# Nanobody substitutions against a phage protein

The target was a phage protein from unclassified Caudoviricetes: MSARSKRIAQANREWAASLDELDRELFVAYNAPRLAQLHRAARRGDGDALHQARRLQSRLDACRKVSKQGLRNKY

The starting nanobody, numbered sequentially like the target, was: QVQLQESGGGLVQAGGSLRLSCAASGRALIIEKAGWYRQAPGKERELVATISFDGDTDYADSVRGRFTIARDNAKNTVYLQMNSLNPEDTAVYYCNAGATDFTSPDGEDYWGQGTQVTVSS

A model of the two together, with the target as the first chain:
Amino acid sequence: MSARSKRIAQANREWAASLDELDRELFVAYNAPRLAQLHRAARRGDGDALHQARRLQSRLDACRKVSKQGLRNKY
Amino acid sequence: QVQLQESGGGLVQAGGSLRLSCAASGRALIIEKAGWYRQAPGKERELVATISFDGDTDYADSVRGRFTIARDNAKNTVYLQMNSLNPEDTAVYYCNAGATDFTSPDGEDYWGQGTQVTVSS
């Protein structure tokens, strides 16, 4: 994993951790369907959409990971 | 909606320092790319510095080495540390950010109202 990729992953984890659990759940529920839209645009050659899809995927993953960790830590 | 609030401007002697802050408010806020612009009277607004989500920075030649842009993603705040100020740095400084909240997947471009920086000789 490149140095830039590591910085991006760390920034996403810090951001996701700053949210409460409801906001993480809402972020995932609201934005997961939009990933499919971005992938469709990227398949049509929209390079911005591909970049956005990768960023959104990383943020969704960070939210899911933080929520999973929080569930384990509760009770 | 996202709102940007600048602070930290003021009057300072040449050679001095100031630290500008730009606090972004919003729910589940993501600041993609942020920057500082400035506009002196009678001049066009010019880019001063930018910072990406992952921390990559860029600077105008006139401020490189003297100004430092930084961000705190947990606080949704962007900073501009300004050292070795000279009278030519006198301007209104504006915070700019491309940002989203969880209800807006496409993001929007936002501007603060500006903060005055005055450098006296």
């Amino acid at each position: 994993m490149s140095a830039r990729s590591k910085r991006i992953a760390q920034a996403n984890r810090e951001w996701a951790a700053s949210l409460d659990e409801l906001d993480r759940e809402l972020f995932v529920a609201y934005n997961a369907p939009r990933l499919a839209q971005l992938h469709r645009a990227a398949r049509r050659g929209d390079g911005d959409a591909l970049h956005q899809a990768r960023r959104l995927q990383s943020r969704l993953d960070a939210c899911r990971k933080v929520s999973k960790q929080g569930l384990r830590n509760k009770y | 909606q996202v709102q940007l609030q600048e602070s930290g401007g003021g009057l300072v002697q040449a050679g001095g320092s100031l630290r500008l802050s730009c606090a972004a408010s919003g729910r589940a806020l993501i600041i993609e790319k942020a920057g500082w612009y400035r506009q002196a009277p009678g001049k066009e607004r010019e880019l001063v510095a930018t910072i990406s989500f992952d921390g990559d920075t860029d600077y105008a030649d006139s401020v490189r080495g003297r100004f430092t842009i930084a961000r705190d993603n947990a606080k949704n705040t962007v900073y501009l540390q300004m050292n070795s100020l000279n009278p030519e740095d006198t301007a209104v400084y504006y915070c700019n950010a491309g940002a989203t909240d969880f209800t807006s997947p496409d993001g929007e471009d936002y501007w603060g109202q500006g903060t005055q920086v005055t450098v006296s000789s």

All structures and binding effects were predicted by computer rather than measured.

## I30V

Predicted affinity after I30V stood level with that of the incumbent, the best design so far, which here was the starting nanobody. The substitution trimmed one carbon from a CDR1 side chain. Neither version could be placed reliably on the target, and the incumbent stayed.

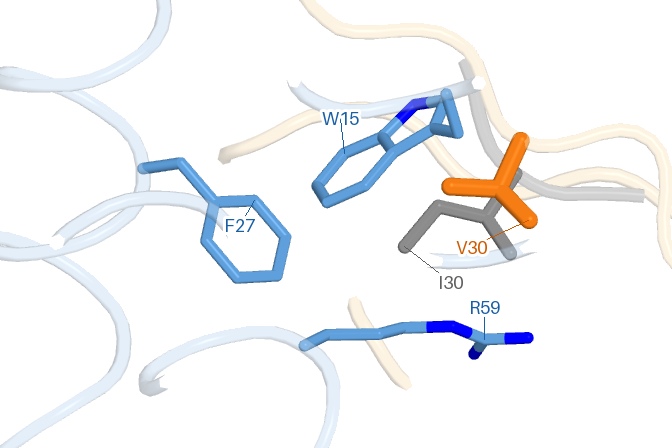
Binder I30V near target W15, F27 and R59, with the old side chain gray, the new one orange and target residues blue. Only one of the repeated predictions is pictured each time, with dashes for its possible hydrogen bonds; some don't hold up in repeat predictions, and the text doesn't count them.

## S104N

Modelled binding by the S104N mutant resembled the incumbent's. Exchanging a hydroxyl for an amide in CDR3 left the binding position unresolved, and serine was retained.

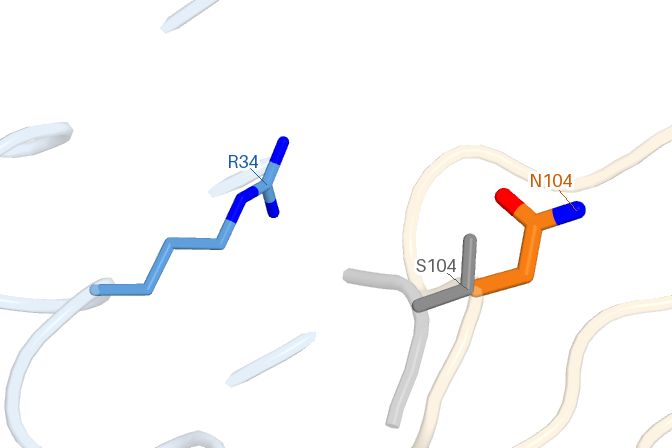
Binder S104N near target R34.

## T103L + P105I

With T103L + P105I, the binder was expected to match the incumbent's affinity. Two larger hydrophobic side chains in CDR3 still yielded no dependable placement, so neither was kept.

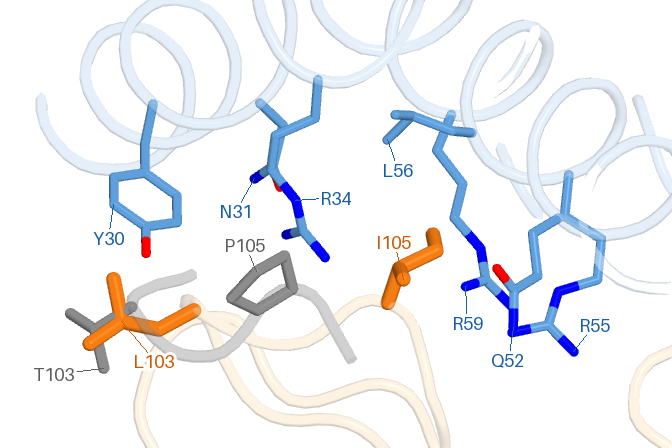
Binder T103L + P105I with target residues including Y30, R34 and R55.

## L29A + E32T

The computed outcome for L29A + E32T, against the incumbent, was a wash. CDR1 lost bulk and a negative charge, but without a trustworthy complex there were no contacts to interpret. The starting sequence remained.

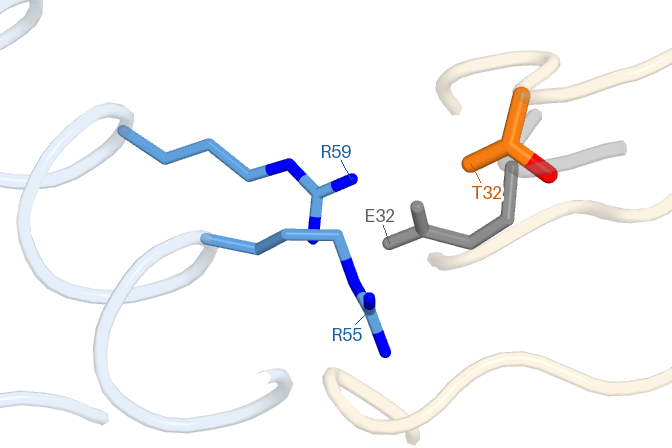
Binder E32T near target R55 and R59.

## L29F + D54E

The L29F + D54E mutant was a keeper, predicted to bind better than the incumbent. A credible complex emerged, with the backbone of CDR1's F29 hydrogen-bonded to target W15 and CDR2's E54 resting against target I8. The ring may have shaped its loop, and glutamate reaches farther than aspartate, but their contributions could not be separated.

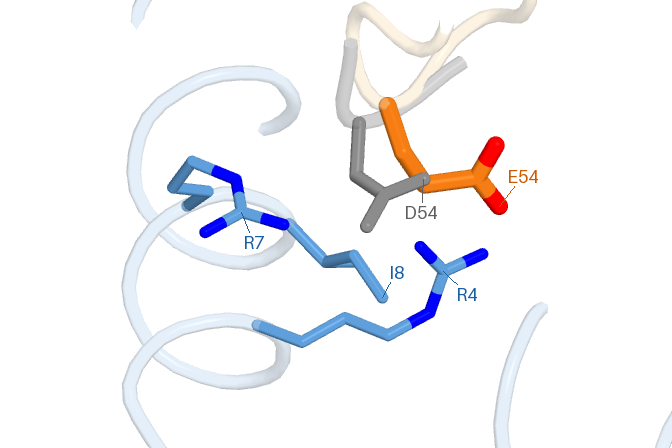
Binder D54E near target R4, R7 and I8.

## D106N

D106N improved predicted affinity and became the incumbent. In CDR3, aspartate had formed a salt bridge with target R34, whereas asparagine found no lasting partner. Meanwhile, binder F102 left target Y30 for W15, L19 and D23, and binder A28 lost contact with target D23. Giving up the salt bridge may have freed the loop to seat F102 in a better hydrophobic site.

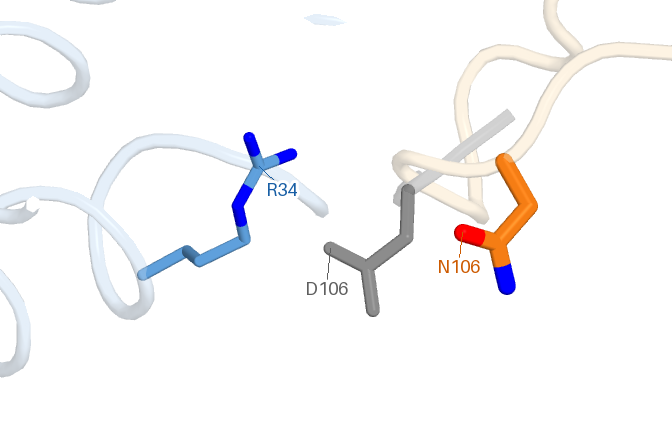
Binder D106N near target R34.

## R27V

Predicted affinity after R27V stood far below the incumbent's, and the mutant was discarded. This CDR1 arginine had formed salt bridges with target D20 and D23. With short, uncharged valine, the complex was no longer well defined, suggesting that the acidic patch was an anchoring point.

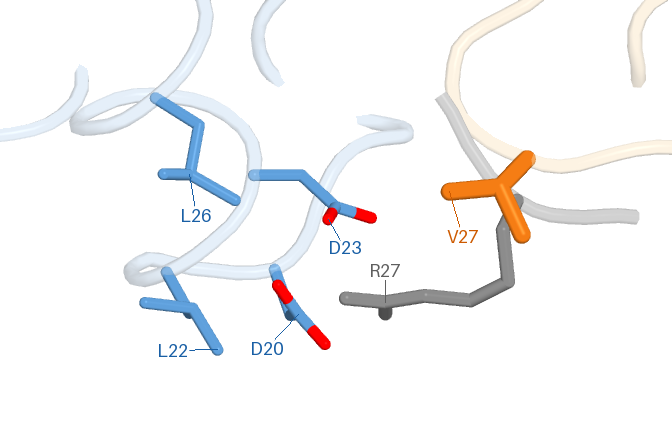
Binder R27V near target D20, L22, D23 and L26.

## I30L

Modelled binding by the I30L mutant trailed the incumbent's, so isoleucine stayed. It had nestled against target W15 and R59, while leucine left the binder's placement uncertain. The two are isomers, so the site probably discriminated by shape.

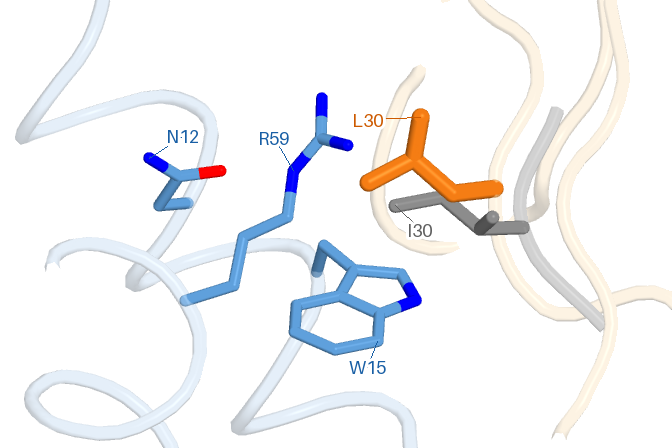
Binder I30L near target N12, W15 and R59.

## T103F + G107E

With T103F + G107E, the binder was expected to gain affinity over the incumbent, and both CDR3 substitutions were carried forward. Threonine had touched only target Y30, whereas phenylalanine also reached L26. Position 107 made no persistent contact either way, but binder E54 gained a salt bridge with target R4. Broader hydrophobic coverage was a plausible benefit, though neither substitution was tested alone.

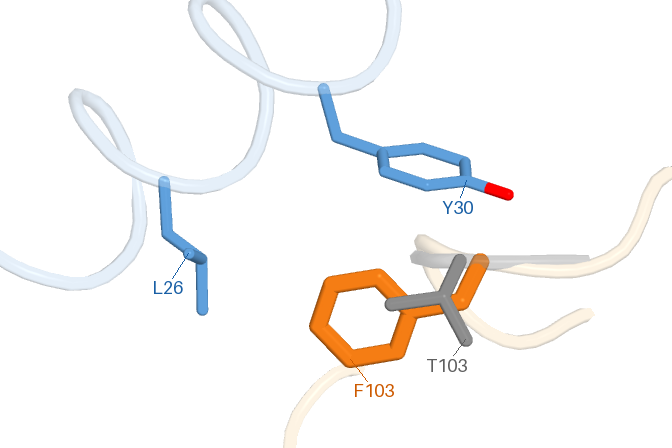
Binder T103F near target L26 and Y30.

## F53I

The computed outcome for F53I, against the incumbent, was a large loss. The CDR2 phenylalanine had lain against target A11, N12 and W15, and with isoleucine no reliable complex remained. A branched side chain apparently could not replace the broad, flat ring, so F53 stayed.

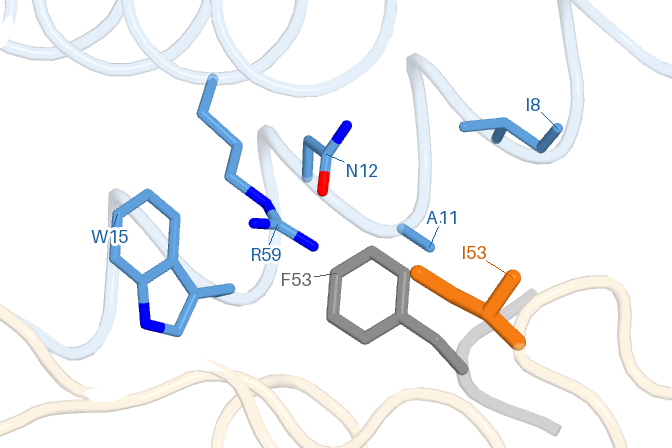
Binder F53I with target residues including A11, N12 and W15.

## F29R

The F29R mutant was dropped, being predicted to bind worse than the incumbent. The backbone hydrogen bond to target W15 disappeared, and arginine only grazed W15 and D23. Since any side chain here leaves the same backbone atoms available, phenylalanine may have served to position CDR1.

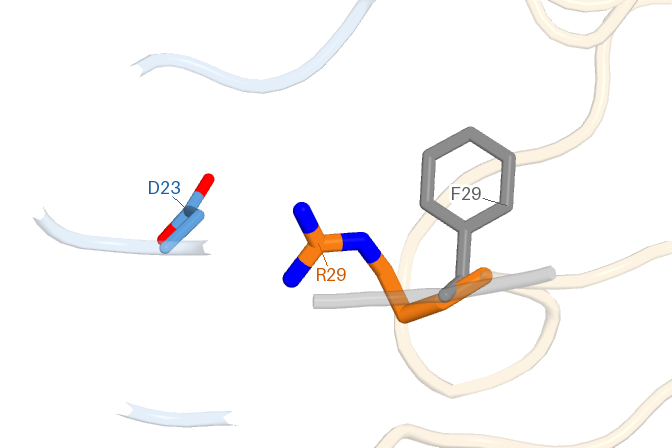
Binder F29R near target D23.

## A28F

A28F improved predicted affinity and took over as incumbent. Alanine had made no sustained contact, but the new CDR1 ring reached target L26, probably burying more hydrophobic surface. Binder E32 also settled against target R55, and the backbones of binder F103 and P105 hydrogen-bonded to target R34 and R55, respectively. In exchange, binder F29 lost its bond to target W15, and framework N73 lost contact with target E14.

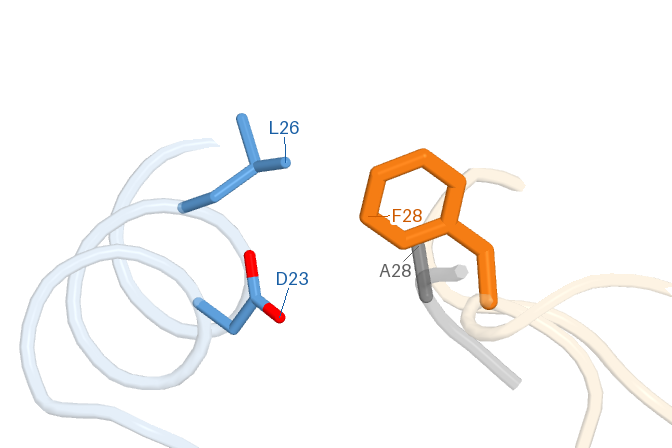
Binder A28F near target D23 and L26.

## F102D + P105G

Predicted affinity after F102D + P105G stood far below the incumbent's, and both were rejected. In CDR3, F102 had contacted target W15, L19, D23 and F27, while P105 had met L38 and Q52. Their backbones had hydrogen-bonded to target N31 and R55, respectively. The mutant could not be placed with any certainty. Either a charge in a largely hydrophobic site or a floppier loop could have been responsible.

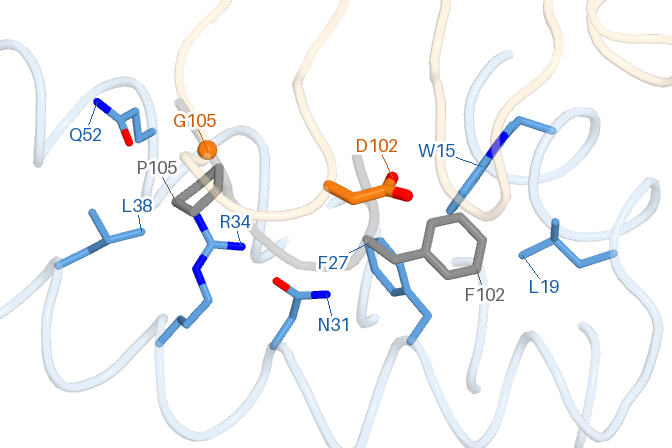
Binder F102D + P105G with target residues including W15, L19, F27 and L38.

## I30V + S104E

Modelled binding by the I30V + S104E mutant trailed the incumbent's, so neither substitution was adopted. Valine kept isoleucine's contact with target W15 but lost R59. Serine had brushed target R34, and glutamate formed no stable interaction despite its complementary charge. Either could have caused the loss. The earlier tie for I30V said little, because that binder had no defined interface to disrupt.

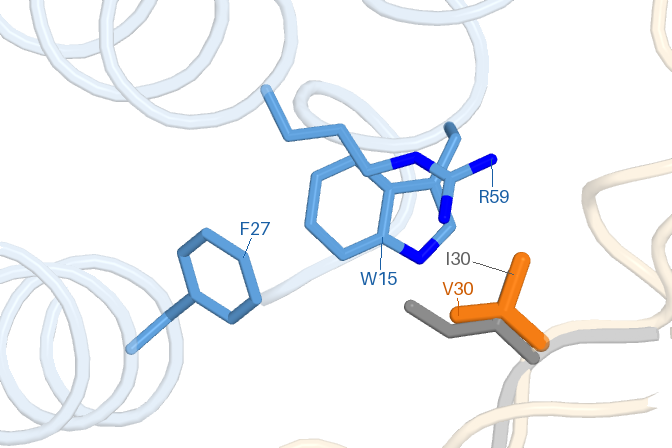
Binder I30V near target W15, F27 and R59.

## E108Y

With E108Y, the binder was expected to gain affinity over the incumbent, which it replaced. Neither side chain at this CDR3 position engaged the target consistently. Binder R27 and F28 gained close contact with target D23, and binder F29 recovered its backbone bond to target W15. Binder E32 lost close packing with target R55, and binder F103 lost its interactions with target L26 and R34. The effect seemed indirect, and these exchanges did not clearly explain it.

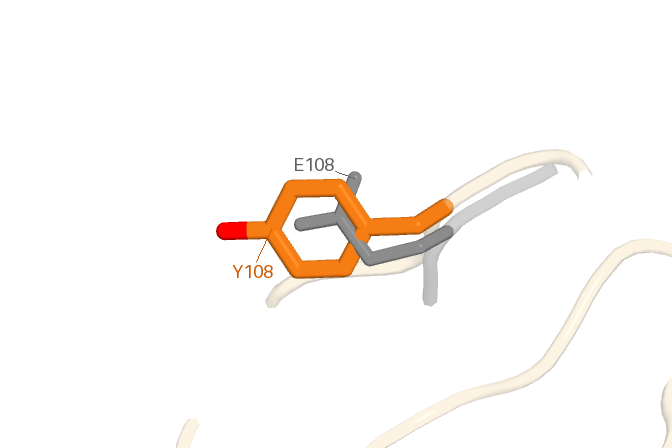
Binder E108Y, with the old binder laid onto the new pose and no target residue close enough to draw.

## F29K + F103D

The computed outcome for F29K + F103D, against the incumbent, was a large loss, and both phenylalanines stayed. K29 lacked the backbone bond to target W15, although D103 still touched target Y30. Binder R27, I30 and F53 also lost packing with target D23, F27 and W15, respectively. Trading two rings for charges may have unsettled the wider interface. Lysine echoed arginine's result at position 29, but the blame could not be divided.

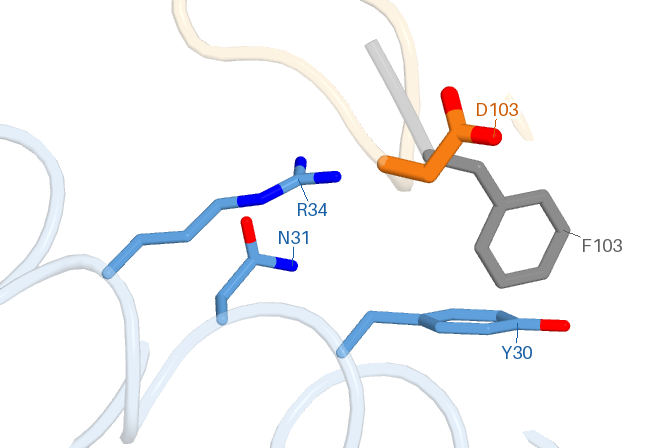
Binder F103D near target Y30, N31 and R34.

## What this target wants from a binder

The best design carried A28F + L29F + D54E + T103F + D106N + G107E + E108Y. It had a confidently modelled interface and was predicted to bind far better than the starting nanobody.

Its sequence was: QVQLQESGGGLVQAGGSLRLSCAASGRFFIIEKAGWYRQAPGKERELVATISFEGDTDYADSVRGRFTIARDNAKNTVYLQMNSLNPEDTAVYYCNAGATDFFSPNEYDYWGQGTQVTVSS

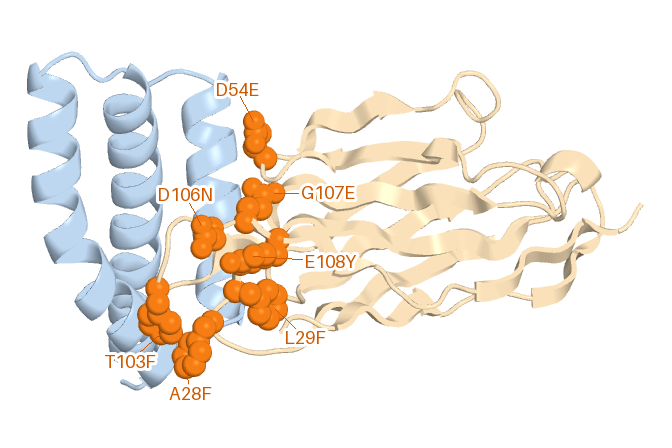
The whole final complex, with the target pale blue, the binder pale orange and side chains differing from the start shown as orange spheres.

The predictions favored a hydrophobic core around target W15, formed by binder I30, F53 and F102. Isoleucine was preferred to leucine at 30, and a ring to isoleucine at 53. Binder F102 also covered target L19 and F27, while binder F28 and F103 extended the interface to target L26 and Y30, respectively. Phenylalanine was favored at binder position 29 too, although its contact came through the backbone.

Complementary charges surrounded this core. Binder R27 paired with target D23, binder E32 with target R55 and R59, binder E54 with target R4, and binder D56 with target R7. The framework contributed as well, with N73, A74 and N76 meeting the target helix between A11 and S18.

The predictions argued against removing the binder's arginine at 27 or placing a positive charge at 29. Acids at 102 and 103 and glycine at 105 also looked unfavorable, though each was tested only in a pair. Finally, neutral N106 and Y108 were preferred to the original acids without touching the target steadily, so even a salt bridge like that of D106 was not always worth keeping.